Client: The target is a DUF2959 family protein from Verrucomicrobiota, possibly just one domain of it. The binder is a 68-residue minibinder.

Target sequence: MELGDLKTLFKEWESELGQYTNQDLQQGSEDQMNQTKVLYLKLIGAMEGVAEKMNPVLDEFRDQTLFLKHNLNSPAIAALNKITLGIRGEVDALIQQMSQSVEEANSFIAKMHAGQ

Starting binder: DAALYGLRIFFAYLADFDRTLEEFERELAERERRSPPSRDEIRRARAEIRATRRRVAAIRAEVRRRLA

Folding the sequences together gives this model.
């Protein structure tokens, strides 16, 4: 199931809520739909948040690349120090956040397939 | 609509990230050839960058499947 398909699923779910005659069952289904929507929006927001945090990391790699290109005779020590001392932690955190967001999306989609 | 737009932006940022890492690794490769005293340190940094690119590629593939 694709994430775009989930948007269609929510539209259908919302329409079907009006078909319940048992109000307790309707409320339970609506609560589940709203909880599922909240999780979906959190996944999208997390992905957008990671993308925004990438910009300063990309700028730093680009700056180091230019520095190497413009200083043909210098060793790569400054670039290595930026990786080991300045950027590596941020890169690892970004990768972890990206992986976590994808895992959450996969878990969410699996729950929808199981009919939860 | 806004959700699909956000995912397309995320995919574009991942592609930009991979491209930026590739350019940086390419410059390190050039320096590895010219700076023998730093060669081992550069080689280790290049290996880390290549590993990071593989992790980004796996995430990009997963996002692409979700966008298709």
């Amino acid at each position: 199931m694709e994430l775009g398909d989930l948007k269609t699923l929510f539209k259908e779910w919302e329409s079907e809520l009006g078909q319940y005659t048992n109000q307790d069952l309707q409320q339970g289904s609506e609560d589940q739909m709203n909880q599922t929507k909240v999780l979906y929006l959190k996944l999208i927001g997390a992905m957008e948040g990671v993308a925004e945090k990438m910009n300063p990391v990309l700028d730093e790699f680009r700056d180091q690349t230019l520095f190497l290109k413009h200083n043909l005779n210098s060793p790569a020590i400054a670039a290595l120090n930026k990786i080991t001392l300045g950027i590596r932690g941020e890169v690892d955190a970004l990768i972890q956040q990206m992986s976590q967001s994808v895992e959450e999306a996969n878990s969410f989609i699996a729950k929808m397939h199981a009919g939860q | 609509d806004a959700a699909l737009y956000g995912l397309r932006i995320f995919f574009a940022y991942l592609a930009d990230f991979d491209r930026t890492l590739e350019e940086f690794e390419r410059e390190l490769a050039e320096r590895e050839r010219r700076s023998p005293p730093s060669r081992d340190e550069i080689r280790r940094a290049r290996a880390e960058i290549r590993a990071t690119r593989r992790r980004v590629a796996a995430i990009r593939a997963e996002v692409r499947r979700r966008l298709a």

What is the site like?

Consultant: It is a long, mostly helical surface, rich in hydrophobic side chains with polar ones among them. The binder lays two helices along it. All structures and changes in binding discussed here are computed, not measured.

Client: The first trial makes Ala3Ile and Phe10Val in binder helix 1. Ala3 touches target Tyr40 and Ile44, and Phe10 touches target Val50 and Met98. Does binding improve?

Consultant: No, the prediction is a regression, with no reliable pose. Valine may leave the ring's space unfilled, or isoleucine may crowd its neighbours.

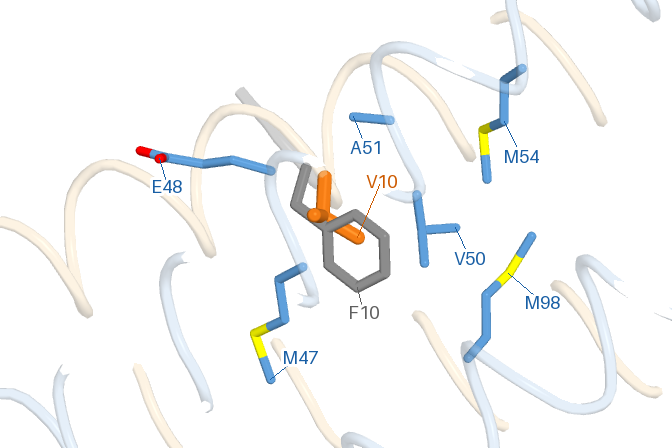
Phe10Val near target Val50 and Met98, with the old side chain gray, the new one orange and target residues blue. Here and below, any dashes link polar atoms that lie close in one sampled model; the text goes by what most predictions agree on, which may be fewer bonds.

Client: In helix 2, Glu48 forms a salt bridge with target Arg88, and Arg55 rests on target Ile95. How do Glu48Met and Arg55Ser rate for affinity?

Consultant: Strongly negative in the prediction, with no clear placement. Methionine cannot keep the charge pair, and serine probably falls short of Ile95.

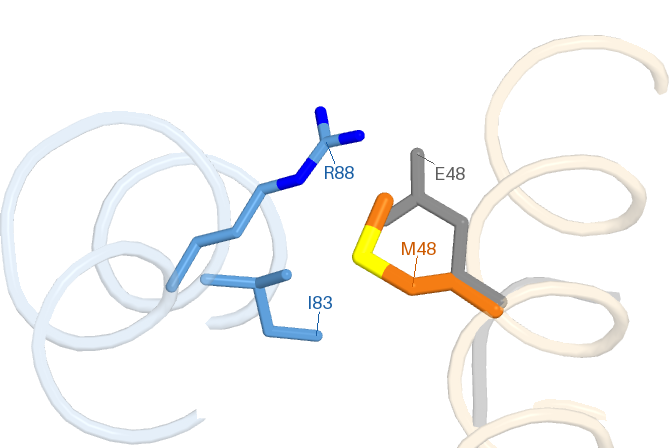
Glu48Met near target Ile83 and Arg88.

Client: Thr20 meets target Leu58 and Phe61, while Glu27 meets target Leu68 and Lys69. With Thr20Ile and Glu27Asp, is binding tighter or looser?

Consultant: Much looser, as modelled, and the pose is uncertain. Aspartate's shorter reach and weaker helix preference may contribute.

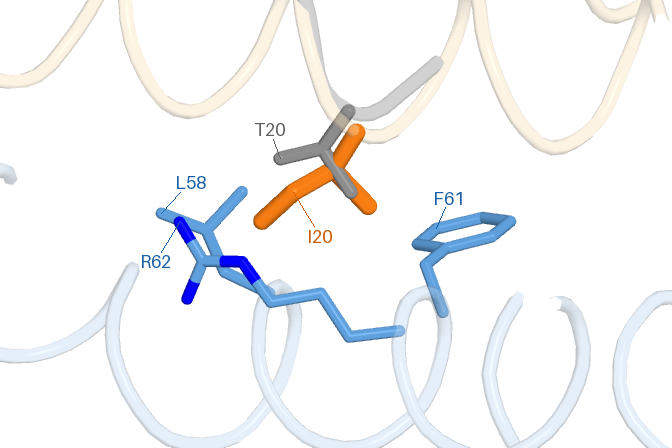
Thr20Ile near target Leu58, Phe61 and Arg62.

Client: Leu28 lies against target Leu68. Is Leu28Ile alone favourable?

Consultant: It is predicted to be very unfavourable, leaving no dependable pose. The two side chains are equal in size, so branching next to the backbone probably fits this arrangement poorly.

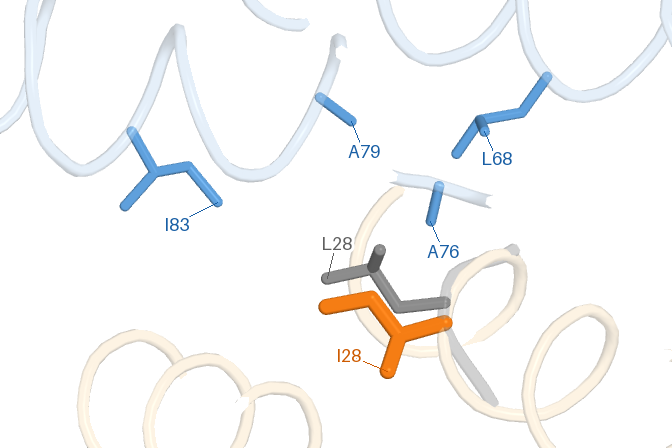
Leu28Ile near target Leu68, Ala79 and Ile83.

Client: Phe17 contacts target Met54, Leu58 and Met98. Glu62 touches target Val102 and hydrogen-bonds to Asn106. Are Phe17Asn and Glu62Asp an improvement?

Consultant: No, a large computed regression, without a trustworthy structure. Asparagine puts an amide in a hydrophobic patch, and aspartate may miss the hydrogen bond.

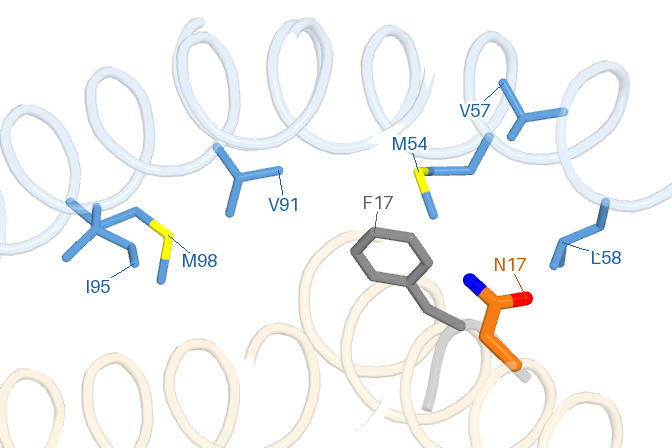
Phe17Asn near target Met54, Leu58 and Met98.

Client: Rate Ala2Leu, Phe24His and Ile59Leu. Ala2 has no steady partner, Phe24 meets target Phe61, Gln64, Thr65 and Leu68, and Ile59 meets target Met98.

Consultant: Most likely null for predicted affinity, so they are not kept. Leu2 reaches target Leu6 and Tyr40, His24 loses target Leu68 but hydrogen-bonds to Thr65, and Leu59 moves to target Ser99. Gains and losses may cancel.

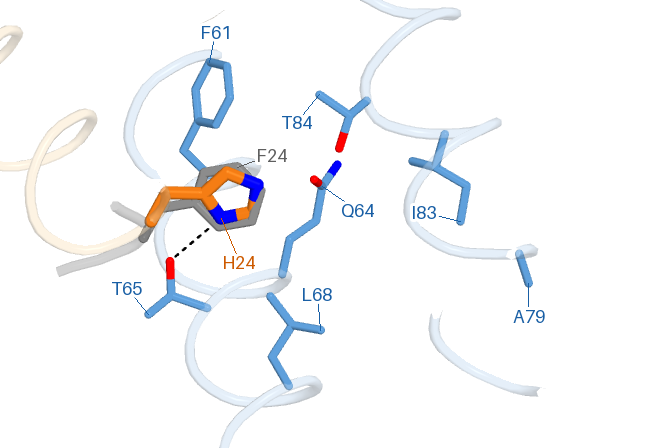
Phe24His near target Phe61, Gln64 and Thr65.

Client: Leu7 touches target Leu3 and Met47. Does Leu7Phe, with Thr20Ile again beside target Leu58 and Phe61, tighten or loosen binding?

Consultant: Looser binding is expected, with the placement unresolved. Both trials containing Thr20Ile lose ground, though neither isolates it.

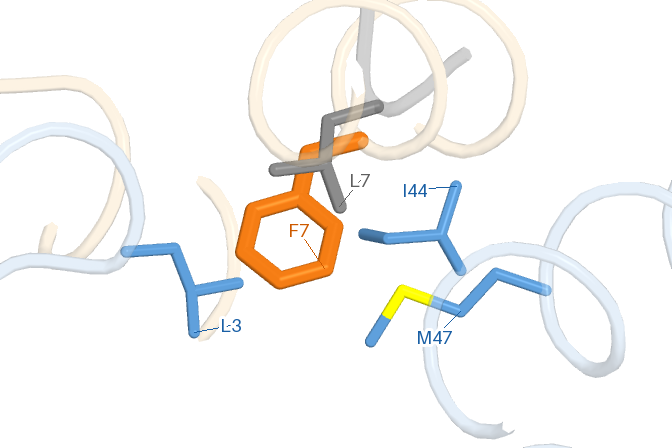
Leu7Phe near target Leu3, Ile44 and Met47.

Client: Asp1 and Glu23 only graze target Lys7 and Thr65, respectively, while Glu27 lies on target Leu68 and Lys69. Are Asp1Ser, Glu23Gln and Glu27Arg favourable?

Consultant: Very unfavourable, by prediction. No firm pose emerges, but arginine could be repelled by target Lys69.

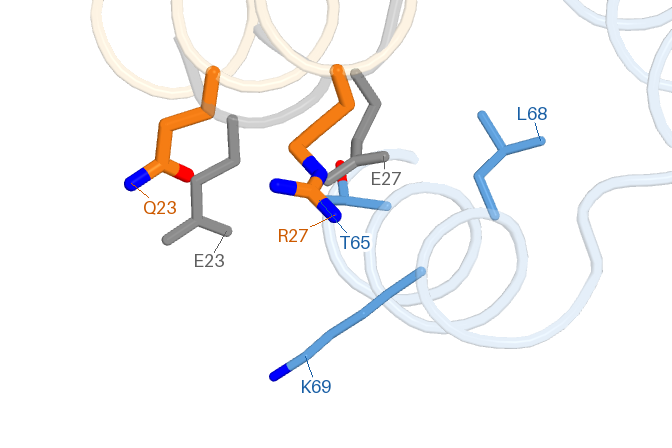
Glu27Arg and Glu23Gln near target Thr65, Leu68 and Lys69.

Client: Do Phe17Leu, at target Met54, Leu58 and Met98, and Glu27Lys, at target Leu68 and Lys69, improve binding?

Consultant: No, predicted binding falls sharply, and the contacts are uncertain. Leucine may underfill the patch, and lysine brings like charges together.

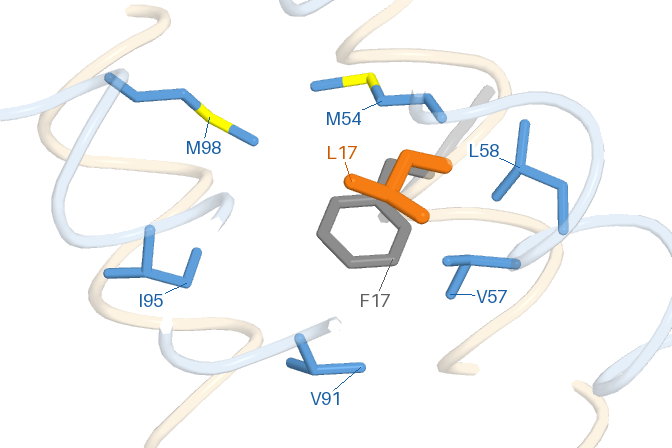
Phe17Leu near target Met54, Leu58 and Met98.

Client: Leu14 touches target Met98. Arg31 touches target Leu72 and hydrogen-bonds to the target backbone at Leu68, Asn71 and Ser74. Rate Leu14Tyr with Arg31Ile.

Consultant: Negative, as computed, with no settled pose. Isoleucine's side chain cannot make those bonds, and tyrosine may be too bulky.

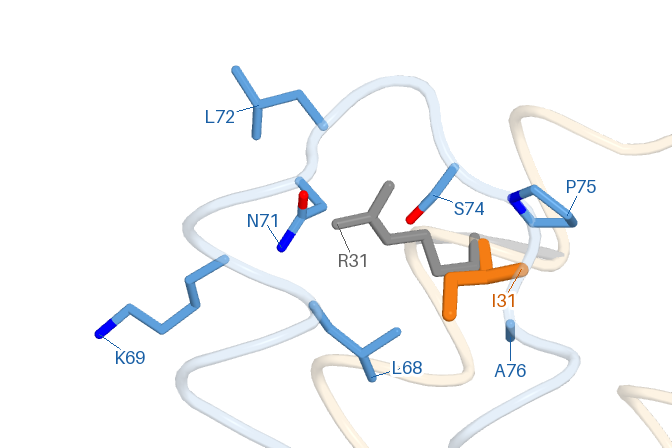
Arg31Ile near target Leu68, Asn71, Leu72 and Ser74.

Client: With Glu48Ala alone, at the salt bridge to target Arg88, is binding tighter or looser?

Consultant: Far looser in the prediction, with no credible placement. This single edit suggests that the charge pair matters.

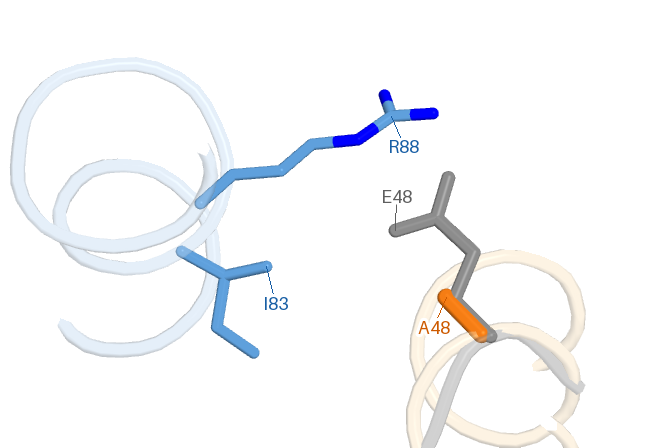
Glu48Ala near target Ile83 and Arg88.

Client: Gly6 in helix 1 has no steady contact, and Ala45 in helix 2 touches target Leu80. Are Gly6Ala and Ala45Leu favourable?

Consultant: Highly favourable, as modelled, and this variant replaces the starting design as the current lead. The pose shifts: Ala6 meets target Leu43 and Met47, and Leu45 nestles against target Phe61, Gln64 and Leu68. Both add hydrophobic surface, and alanine may steady the helix, so neither gets sole credit.

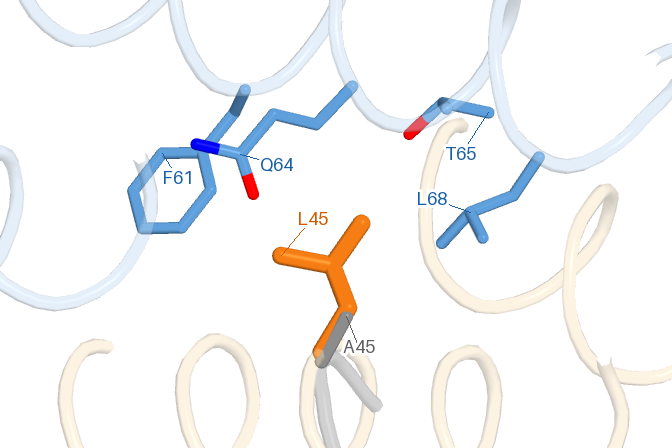
Ala45Leu near target Phe61, Gln64 and Leu68.

Client: Now Leu7 touches target Ala105, Phe24 touches target Leu58, Phe61 and Arg62, and Ile42 touches target Leu68. Do Leu7Gln, Phe24Leu and Ile42Leu improve on the current lead?

Consultant: No, a large predicted regression, with no reliable structure. Three hydrophobic contacts change in polarity, size or shape, and any could be responsible.

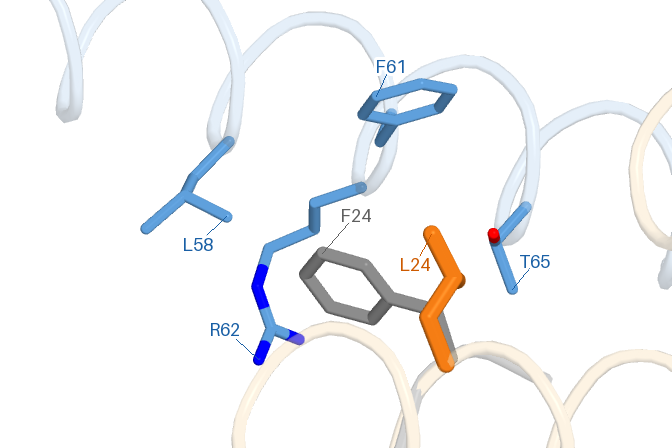
Phe24Leu near target Leu58, Phe61 and Arg62.

Client: Ala2 now rests on target Tyr40. Rate Ala2Pro.

Consultant: Positive for predicted affinity, so it joins the current lead. Pro2 keeps that contact, binder Ala6 gains target Ile44, and binder Arg31 bonds to the backbone of target Lys69. Proline often suits the start of a helix and may stiffen this one.

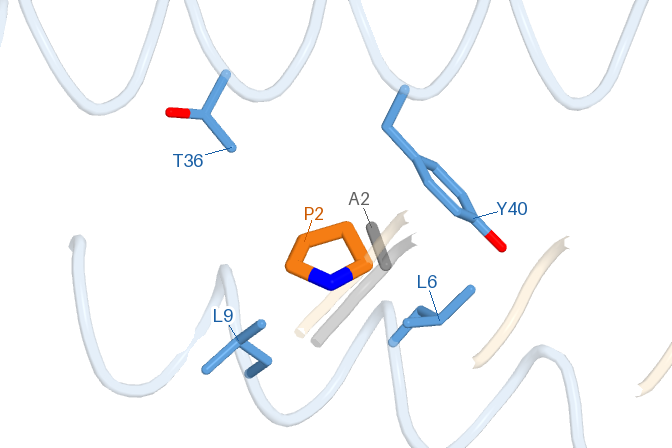
Ala2Pro near target Leu6 and Tyr40.

Client: Leu45 sits against target Phe61, Gln64 and Leu68. Does Leu45Asn bind more tightly or more loosely?

Consultant: More loosely, by prediction. The binder shifts, and Asn45 merely brushes target Asn81 and Thr84. That patch apparently prefers a sizeable hydrophobic group.

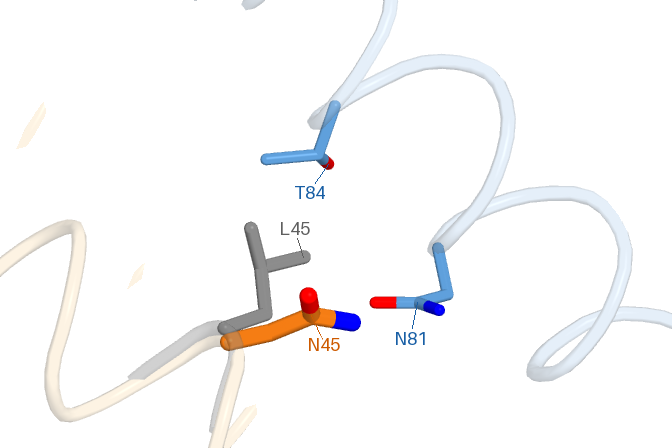
Leu45Asn near target Asn81 and Thr84.

Client: Phe17 now contacts target Met54, Val57, Leu58, Leu94 and Met98, and Arg66 hydrogen-bonds to target Asn106. Are Phe17Trp and Arg66Lys favourable?

Consultant: Strongly unfavourable, as computed. Trp17 loses target Val57 and Leu94, and Lys66 touches Asn106 without the bond. The larger ring may seat poorly, although either edit could be costly.

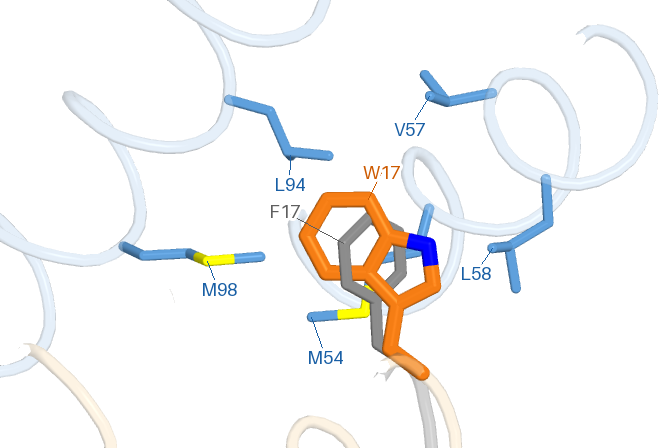
Phe17Trp near target Met54, Val57, Leu58, Leu94 and Met98.

Client: Tyr13 touches target Ala51 and Met54, Phe17 fills that same patch, and Ile49 touches target Phe61. Are Tyr13Ile, Phe17Thr and Ile49Met an improvement?

Consultant: No, a steep modelled regression. In a shifted pose, Ile13 meets target Met98, Thr17 keeps only target Leu58, and Met49 adds target Thr84. Removing two rings probably hollows out the interface.

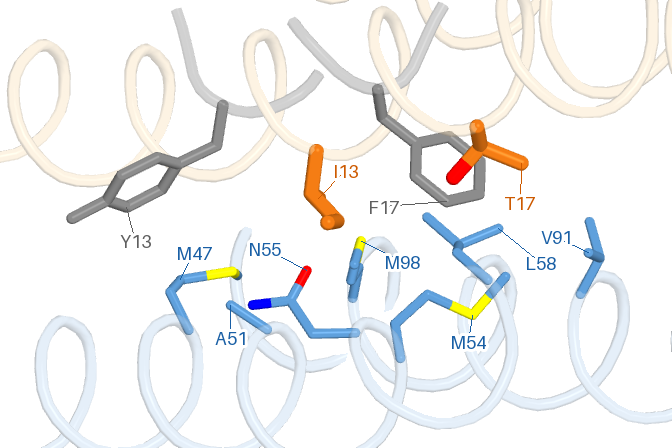
Phe17Thr and Tyr13Ile near target Met54, Leu58 and Met98.

Client: Arg31 hydrogen-bonds to the backbone of target Lys69, and Arg44 bonds to target Asn81. Rate Arg31Glu with Arg44Ala.

Consultant: Most likely null in the prediction, so the current lead stays. Both bonds go, though Glu31 still touches Lys69. They may be dispensable, or charge attraction may compensate.

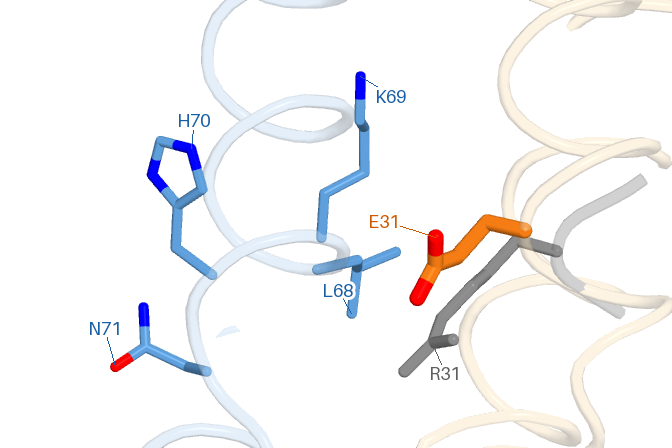
Arg31Glu near target Leu68 and Lys69.

Client: Tyr5 touches target Met1 and Leu6, Leu28 now touches target Thr65, and Arg31 bonds to target Lys69. With Tyr5His, Leu28Ile and Arg31Glu, is binding tighter or looser?

Consultant: Tighter, as predicted, and all three are kept. His5 hydrogen-bonds to target Tyr40 and the backbone of target Glu2 and Leu3. Ile28 meets target Leu68, and Glu31 lies against target Leu68 and Lys69. The new bonds may help, but no edit is isolated. Leu28Ile is harmful alone in the starting design, so its effect probably depends on the pose or the accompanying edits.

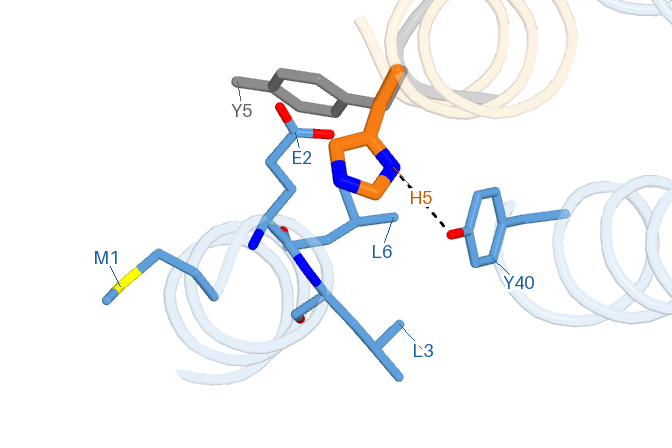
Tyr5His near target Glu2, Leu3 and Tyr40.

Client: Which design is best overall?

Consultant: That one, predicted to bind far better than the start, with a confidently modelled interface. It carries Ala2Pro, Tyr5His, Gly6Ala, Leu28Ile, Arg31Glu and Ala45Leu.

Final binder: DPALHALRIFFAYLADFDRTLEEFEREIAEEERRSPPSRDEIRRLRAEIRATRRRVAAIRAEVRRRLA

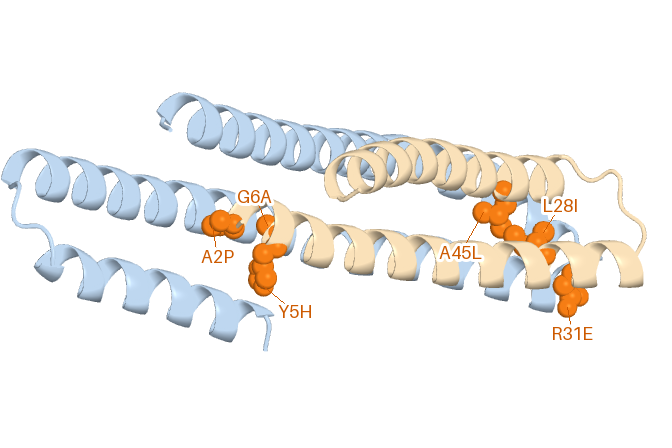
The final complex, with the target pale blue, the binder pale orange and side chains that differ from the start as orange spheres.

Client: What does this target want from a binder?

Consultant: The predictions favour a long hydrophobic face with aromatic residues at binder positions 10, 13, 17 and 24, covering target Met47, Met54, Leu58, Phe61 and Met98. Phenylalanine looks best at 17, though every replacement comes with other edits. On helix 2, single edits support hydrophobic Leu45 against target Phe61 and acidic Glu48 opposite target Arg88. Near the binder's N-terminus, Pro2 is favoured beside target Tyr40, with less direct support for a hydrogen-bonding His5 and a small Ala6.

The predictions argue against shrinking the central rings, making position 45 polar or removing the charge at 48, and more tentatively against a positive charge at 27. Binder positions 28 and 31 seem to depend on context, so they deserve a fresh look whenever the pose moves.